Substitutions in an antibody Fv directed at a KTSC domain-containing protein

The starting design was an antibody Fv modelled against the strands and C-terminal tail of a KTSC domain-containing protein. All structures and effects on binding were computed, and none was measured.

Target sequence: MQTLEINSRNISHVLYQHLLLTVVLRTGERFIYKLIEASTFKDFIDSADRDKFYRSHIEANKKFKRIQLFV

Starting design: VH: EVQLVQSGAEVKKPGSSVKVSCKASGGTFSKALISWVRQAPGQGLEWMGVIFVFNGDTDYAQKFQGRVTITADESTSTAYMELSSLRSEDTAVYYCARLGTDFDPRPYTYWGQGTLVTVSS VL: NFMLTQPHSVSESPGKTVTISCTRSSGNIRYYPVQWYQQRPGSAPTTVIYRGNQRASGVPDRFSGSIDSSSNSASLTISGLKTEDEADYYCQSPGDGIIYLVFGGGTKLTVL

Here is the predicted structure of the unmutated complex.
Amino acid sequence: MQTLEINSRNISHVLYQHLLLTVVLRTGERFIYKLIEASTFKDFIDSADRDKFYRSHIEANKKFKRIQLFV
Amino acid sequence: EVQLVQSGAEVKKPGSSVKVSCKASGGTFSKALISWVRQAPGQGLEWMGVIFVFNGDTDYAQKFQGRVTITADESTSTAYMELSSLRSEDTAVYYCARLGTDFDPRPYTYWGQGTLVTVSS
Amino acid sequence: NFMLTQPHSVSESPGKTVTISCTRSSGNIRYYPVQWYQQRPGSAPTTVIYRGNQRASGVPDRFSGSIDSSSNSASLTISGLKTEDEADYYCQSPGDGIIYLVFGGGTKLTVL
């Protein structure tokens, strides 16, 4: 289980475990994305612009079923 | 509306185990996040752990790591919490709770009625 | 890890207003949802406020929640107090784990 601080304008931190990516935005919104492969997570973390990668490769990709957490 | 119904009260001896059930209705159980919380007599609420029903992943409070097991059975829409190596300090009311998500039209926490577990010699 | 600190007890007369505080010891509270639960004697908790300021279904509008980033705290405010409001109140917020929940110590509200 890894909580990772993200140096980006819009993302506070992430946690990746068992094909699940948790994203906490600086707005306070919390999302879980399902079926995130480890390679996608690595590409996200290694990207030059993590906000752009998130929007274009994760948020926009509907195969990653998203759940918003309210707790 | 989401409803959680728990199994009845239990009396246990020190060193034994207890397994409490939590049957859910009124929502999609396969998309549920079910948490377990206990409350010792006269005390506050203490988080024990959670299960993500859709993939079976769990996360446990450090205090209970190694003694608690949370499971779910989709065919019966029932979550379970098993606590082993019971001590008198484990005497408490045990609650299950369905955590709020955007899969529920009313996306806040729903609580079971509680299950009293008494640990005595 | 972090703590949520609540006063141990508060009391006020019927018809008056009470505010129960909940202070987060670390992490900016605006990034974490805050729930408020009411627990009457002998009963399970029930949600009164979620996500800091949203009322659960059936909760009277005299219950309200707020967040103060400068003091890193949440507040539950109950106006027009009624004797039926006498209960224990718990705040709850998540940590940084997958779903790691922290509860405040609880506040006993007495309506005199």

Numbering is sequential along each chain, and binder residues are marked VH or VL. CDR-H3 ran beside the target's last strand and tail, with VH Gly100 and VH Asp102 hydrogen-bonded, backbone to backbone, to target Phe70 and Gln68. In CDR-H2, VH Phe52 and VH Phe54 covered target Leu20, Ile32, Lys34 and Ile67. VL gathered around target Leu69, Phe70 and Val71 and reached across to Leu15, Gln17, Arg26 and Arg30.

Trial 1. Tryptophan was put in place of VH Thr101, a CDR-H3 residue that rested on target Ile67. The variant's predicted grip on the target was far looser than that of the starting design. No reliable pose emerged, but the indole was plausibly too bulky for a site flanked by residues bonded to the target's backbone.

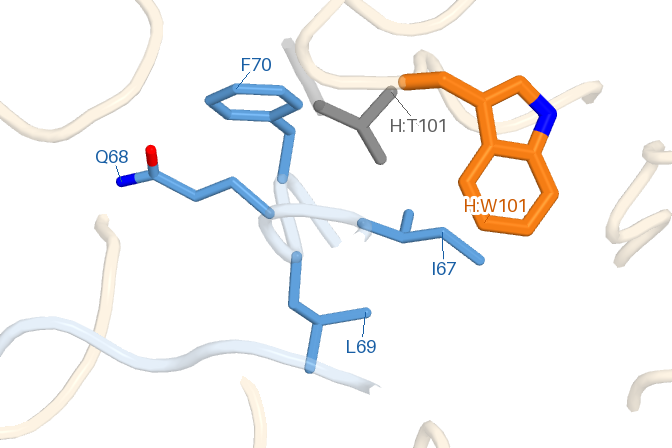
Tryptophan (orange) in place of VH Thr101 (gray), with target Ile67, Gln68, Leu69 and Phe70 in blue. These views use one predicted model apiece and draw its polar contacts as dashes; the text goes by what most predictions agree on, which may be fewer bonds.

Trial 2. Proline in place of VH Asp102 was combined with glutamate in place of VL Gly97. The aspartate had bonded to the backbone of target Gln68 and lain against Gln68 and Phe70, while the glycine had grazed target Met1, Leu15 and Arg30. The pair was predicted to destabilize the complex greatly. The binder could not be placed with confidence. Proline lacks an amide hydrogen and may have broken the backbone pairing, though the glutamate could also have contributed.

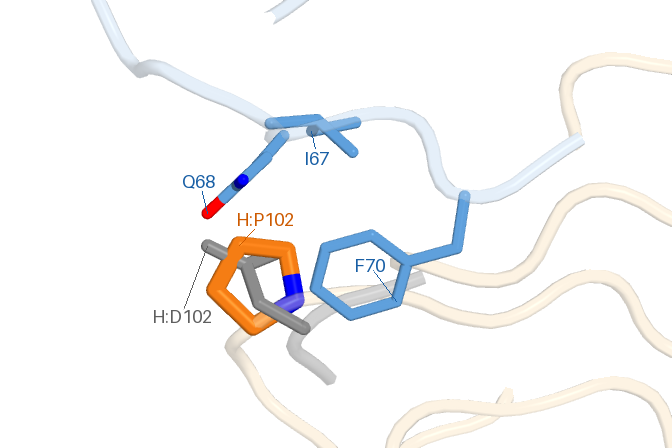
Proline in place of VH Asp102, with target Ile67, Gln68 and Phe70.

Trial 3. Threonine went in place of VH Asp57, which had brushed target His18 and Leu20, and glutamate in place of VL Tyr31, which had leaned on target Arg26. Predicted binding was on par with that of the best design so far. The threonine stayed peripheral, while the glutamate formed a salt bridge with target Arg26 and a hydrogen bond to Ser12. The cost of removing water from these groups may have offset their pairing.

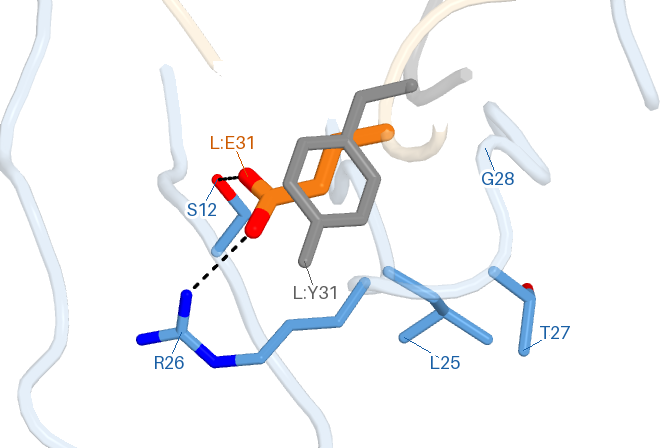
Glutamate in place of VL Tyr31, with target Ser12 and Arg26.

Trial 4. Tryptophan was tried in place of VL Tyr31, the CDR-L1 neighbour of target Arg26. In short, binding was predicted to be about the same. The larger ring lay on the same arginine, suggesting that the site had room for more aromatic surface but little use for it.

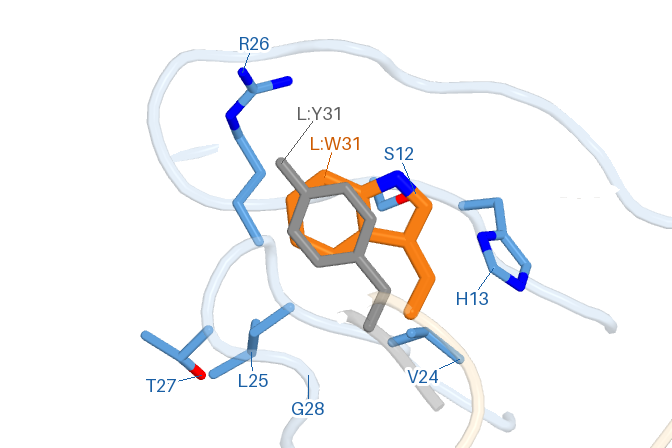
Tryptophan in place of VL Tyr31, with target Ser12, His13, Val24 and Arg26.

Trial 5. Isoleucine in place of VH Asp102, the partner of target Gln68 and Phe70, came with phenylalanine in place of VL Tyr32, which had skimmed target His13 and Arg30. The modelled grip was far looser than before, and the pose was uncertain. Neither substitution was isolated, but a second large loss involving VH Asp102 suggested that its hydrogen bonding at the strand edge mattered.

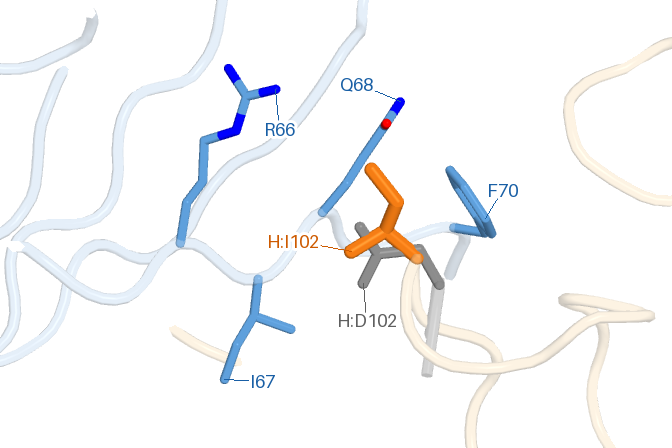
Isoleucine in place of VH Asp102, with target Arg66, Ile67, Gln68 and Phe70.

Trial 6. Serine was put in place of both VH Thr101, which sat on target Ile67, and VL Tyr31, which sat on target Arg26. The computed outcome was a less stable complex, with no dependable pose. Since VL position 31 had tolerated quite different residues, the loss of threonine's methyl group was a reasonable suspect, although serine was also smaller than either earlier replacement for the tyrosine.

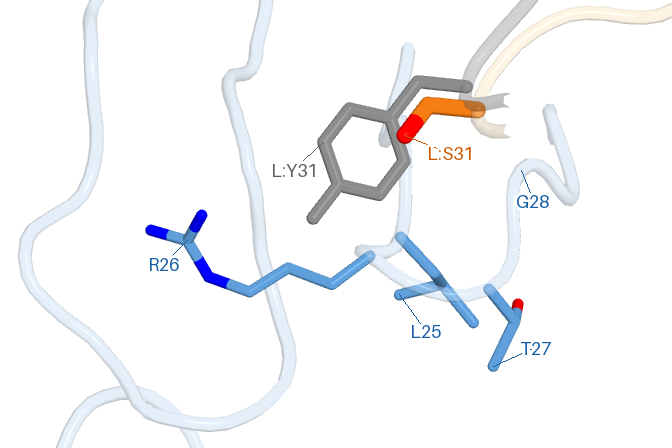
Serine in place of VL Tyr31, laid onto the earlier design's pose, with target Leu25, Arg26, Thr27 and Gly28.

Trial 7. Alanine went in place of VL Pro94, a CDR-L3 residue touching target Arg30 and Val71. Binding was predicted to match that of the best design so far. The alanine reached only Val71, and VL Pro33 lost its contact there, while VH Leu33 met target Leu69. The proline ring appeared dispensable.

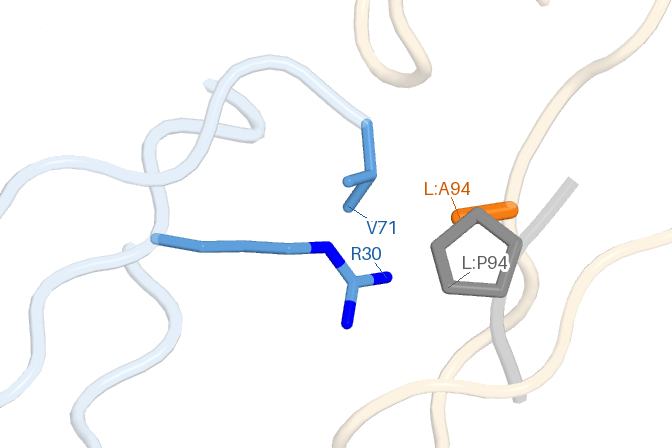
Alanine in place of VL Pro94, with target Arg30 and Val71.

Trial 8. Tyrosine in place of VH Asp57, at the fringe of target His18 and Leu20, was paired with phenylalanine in place of VL Tyr50, a framework residue against target Phe70. The prediction, in brief, was little change. The new tyrosine lay on target Met1 and Gln17, and VL Gln35 and VL Gln92 bonded to the backbone of target Val71, but the new phenylalanine held no lasting contact. Gains and losses may have cancelled.

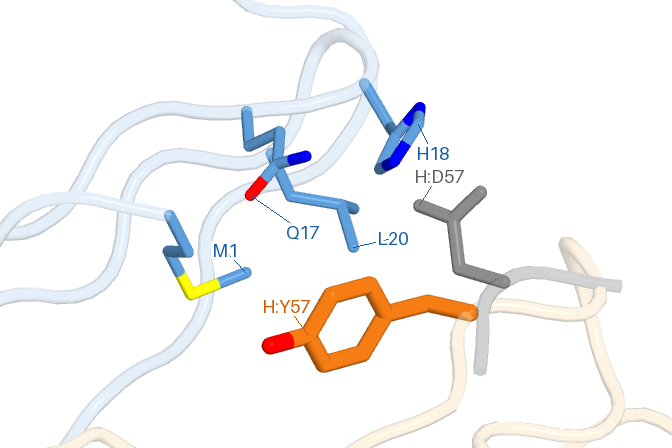
Tyrosine in place of VH Asp57, with target Met1, Gln17, His18 and Leu20.

Trial 9. Tyrosine in place of the peripheral VH Asp57 was now joined by aspartate in place of VL Pro94, which had contacted target Arg30 and Val71. The predicted grip was far looser than before, and no trustworthy pose was found. Because the tyrosine had been tolerated in trial 8, the aspartate was the likelier cause, perhaps by burying a charge against the nonpolar valine.

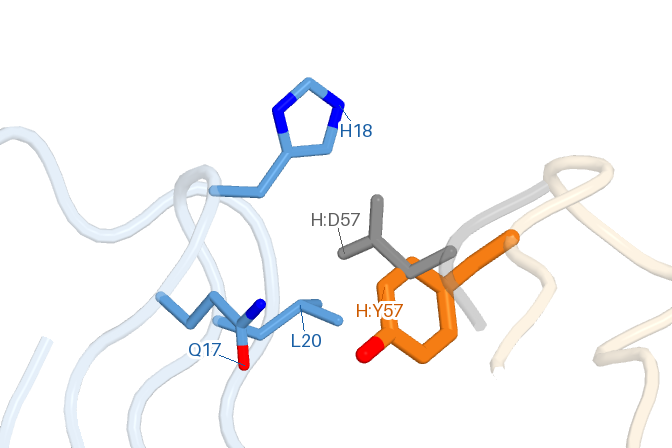
Tyrosine in place of VH Asp57, with target Gln17, His18 and Leu20.

Trial 10. Asparagine was put in place of VH Asp59, which had no persistent contact with the target. The substitution left the computed stability of the complex about unchanged. The asparagine likewise found no partner, which probably explained the indifference. Hydrogen bonds appeared from VL to the backbone of target Arg26 and Val71 without evident benefit, and the starting design remained the best so far.

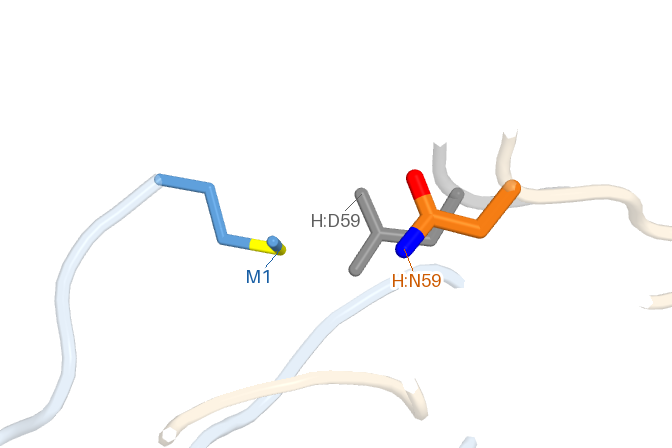
Asparagine in place of VH Asp59, with target Met1.

Trial 11. CDR-L3 received leucine in place of VL Pro94, which had touched target Arg30 and Val71, and proline in place of VL Ile98, which had touched target Leu15 and Gln17. Predicted binding was better than that of the best design so far, and both substitutions were carried forward. The leucine kept the old partners, the new proline settled on target Leu20, and VL Tyr31 gained target His13 and Val24. Fuller nonpolar packing or a reshaped loop could have been responsible, but their shares could not be separated.

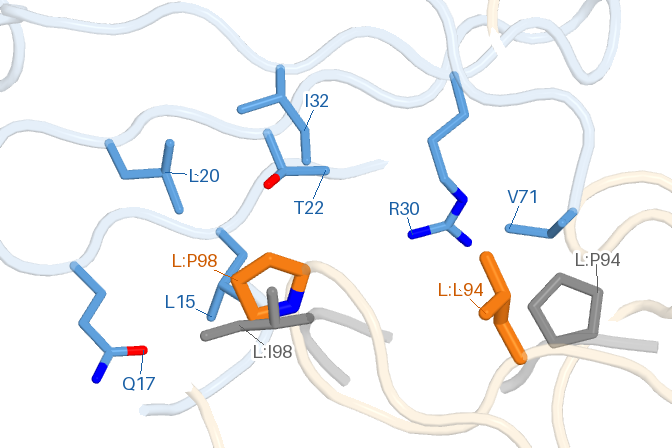
Proline in place of VL Ile98 and leucine in place of VL Pro94, with target Leu15, Gln17, Leu20, Arg30 and Val71.

Trial 12. Proline in place of VH Gly100, the backbone partner of target Phe70, came with valine in place of VL Ile99, which had lain on target Ile32 and Leu69. In short, better binding was expected, and both were kept. The proline preserved the hydrogen bond and added packing against target Phe70 and Val71, although VH Leu99 left Val71. The valine retained only target Leu69. The proline may have stiffened CDR-H3 in its bound shape, but it was not tested alone.

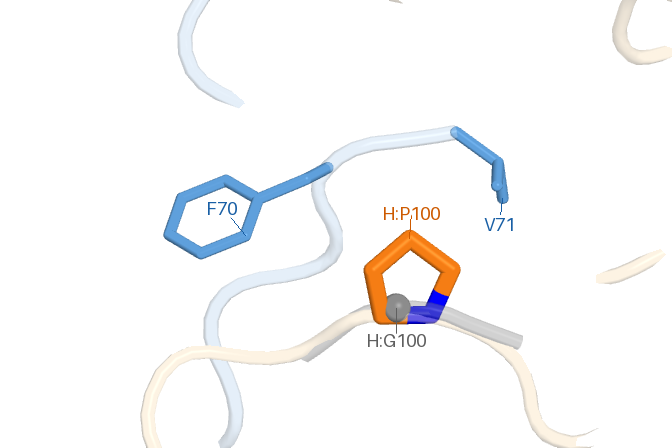
Proline in place of VH Gly100, with target Phe70 and Val71.

Trial 13. Glutamate went in place of VH Lys31, a CDR-H1 residue without a regular partner on the target. The variant's predicted grip was tighter than before, and the substitution was retained. The glutamate formed a salt bridge with target Lys34, so reversing the charge probably turned repulsion near a basic surface into attraction.

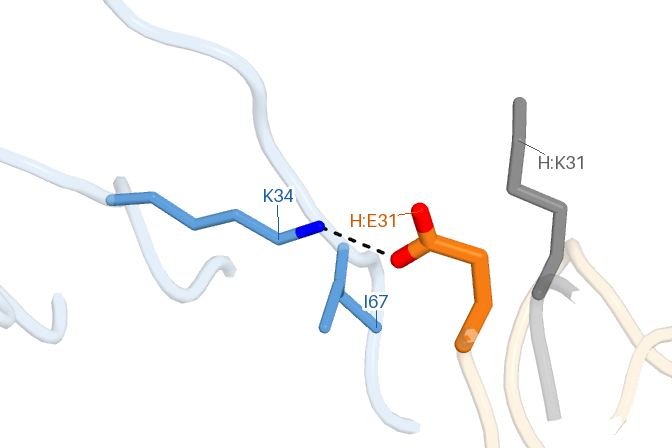
Glutamate in place of VH Lys31, with target Lys34 and Ile67.

Trial 14. Asparagine in place of VH Pro100 was combined with leucine in place of VL Arg51. Both old residues had pressed on target Phe70, and the proline had also bonded to its backbone and touched Val71. The pair was predicted to destabilize the complex greatly. The leucine still met Phe70, whereas the asparagine lost the hydrogen bond and the packing and only grazed target Ile67 and Gln68. This pointed to a disturbed CDR-H3 as the main cause.

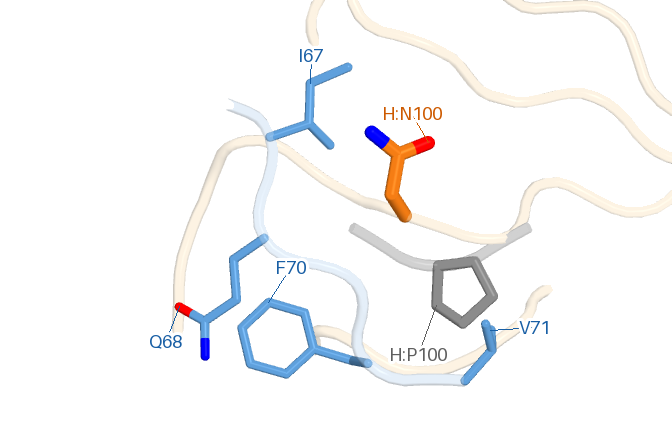
Asparagine in place of VH Pro100, with target Ile67, Gln68, Phe70 and Val71.

Trial 15. Aspartate was put in place of VH Asn55, a CDR-H2 residue that had made no consistent contact. Computed binding was better than that of the best design so far, and the substitution was carried forward. The aspartate paired with target Lys34, VH Glu31 moved its salt bridge to target Lys65, and VH Phe52 gained target Lys34 and Ile67. Engaging both lysines apparently outweighed the contacts lost between VH Pro107 and target Phe70 and between VL Asp96 and target Thr3.

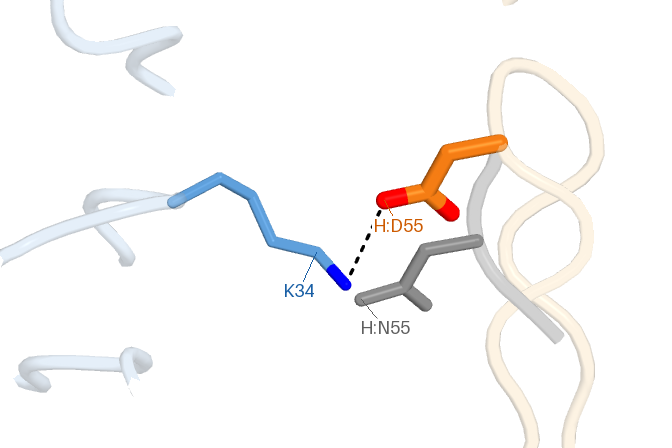
Aspartate in place of VH Asn55, with target Lys34.

Trial 16. Isoleucine was tried in place of VL Leu94, which lay against target Arg30 and Val71. The prediction, in brief, was no real change, and leucine stayed. The isomer kept the same partners, suggesting that branching mattered little here. Shifts elsewhere, including a new salt bridge from VH Asp102 to target Arg66 and lost packing of VL Val99 on target Leu69, seemed to balance.

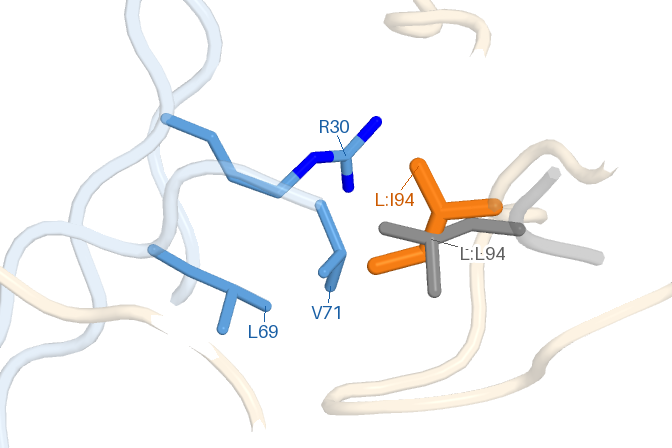
Isoleucine in place of VL Leu94, with target Arg30, Leu69 and Val71.

Trial 17. Threonine went in place of VL Arg51, the CDR-L2 residue resting on target Phe70. The modelled grip was neither appreciably tighter nor looser than before, and arginine stayed. The threonine scarcely reached Phe70, but VH Pro107 and VH Leu99 returned to target Phe70 and Val71, perhaps compensating. This tolerance supported the inference that the asparagine had caused most of the loss in trial 14.

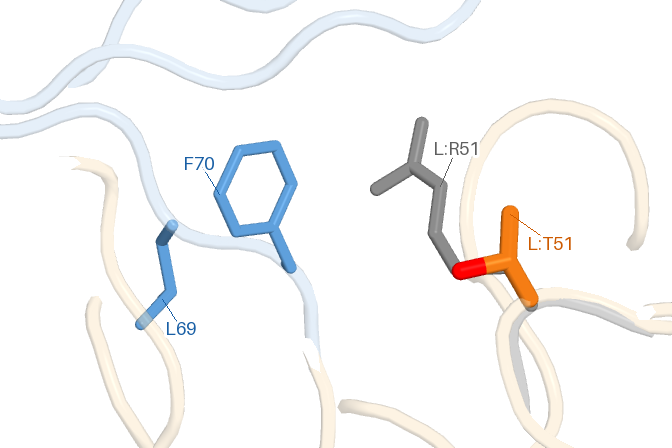
Threonine in place of VL Arg51, with target Leu69 and Phe70.

The best design overall was that of trial 15, which was predicted to bind far better than the start. It carried Glu31, Asp55 and Pro100 in VH, and Leu94, Pro98 and Val99 in VL.

Final design: VH: EVQLVQSGAEVKKPGSSVKVSCKASGGTFSEALISWVRQAPGQGLEWMGVIFVFDGDTDYAQKFQGRVTITADESTSTAYMELSSLRSEDTAVYYCARLPTDFDPRPYTYWGQGTLVTVSS VL: NFMLTQPHSVSESPGKTVTISCTRSSGNIRYYPVQWYQQRPGSAPTTVIYRGNQRASGVPDRFSGSIDSSSNSASLTISGLKTEDEADYYCQSLGDGPVYLVFGGGTKLTVL

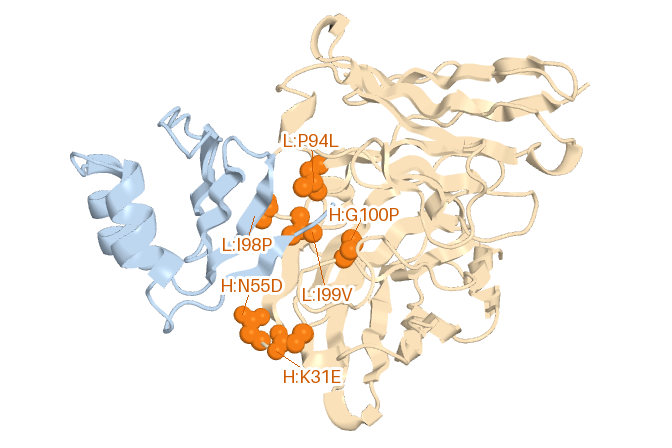
The whole final complex, with the target pale blue, the binder pale orange and the side chains that differ from the start as orange spheres.

The predictions favored a binder whose CDR-H3 paired with the backbone of target Gln68 and Phe70. That meant proline at VH 100, compact threonine at VH 101 against target Ile67, and aspartate at VH 102. Around this core they favored nonpolar cover: VH Phe52 and VH Phe103 on target Ile67, leucine or isoleucine at VL 94 against target Arg30 and Val71, VL Pro98 on target Leu20 and VL Val99 on target Leu69. The CDR-H3 and CDR-L3 gains came from paired substitutions, so the clearest individual gains belonged to acidic residues at VH 31 and VH 55, facing target Lys65 and Lys34.

There was some latitude at VH 57, VH 59, VL 31 and VL 51, although VH Asp57 also paired with target Lys34 in the final design and might be less free there. The predictions weighed against a bulky ring at VH 101 and, on the evidence of paired substitutions, against serine there, asparagine at VH 100, proline or isoleucine at VH 102, and a negative charge at VL 94.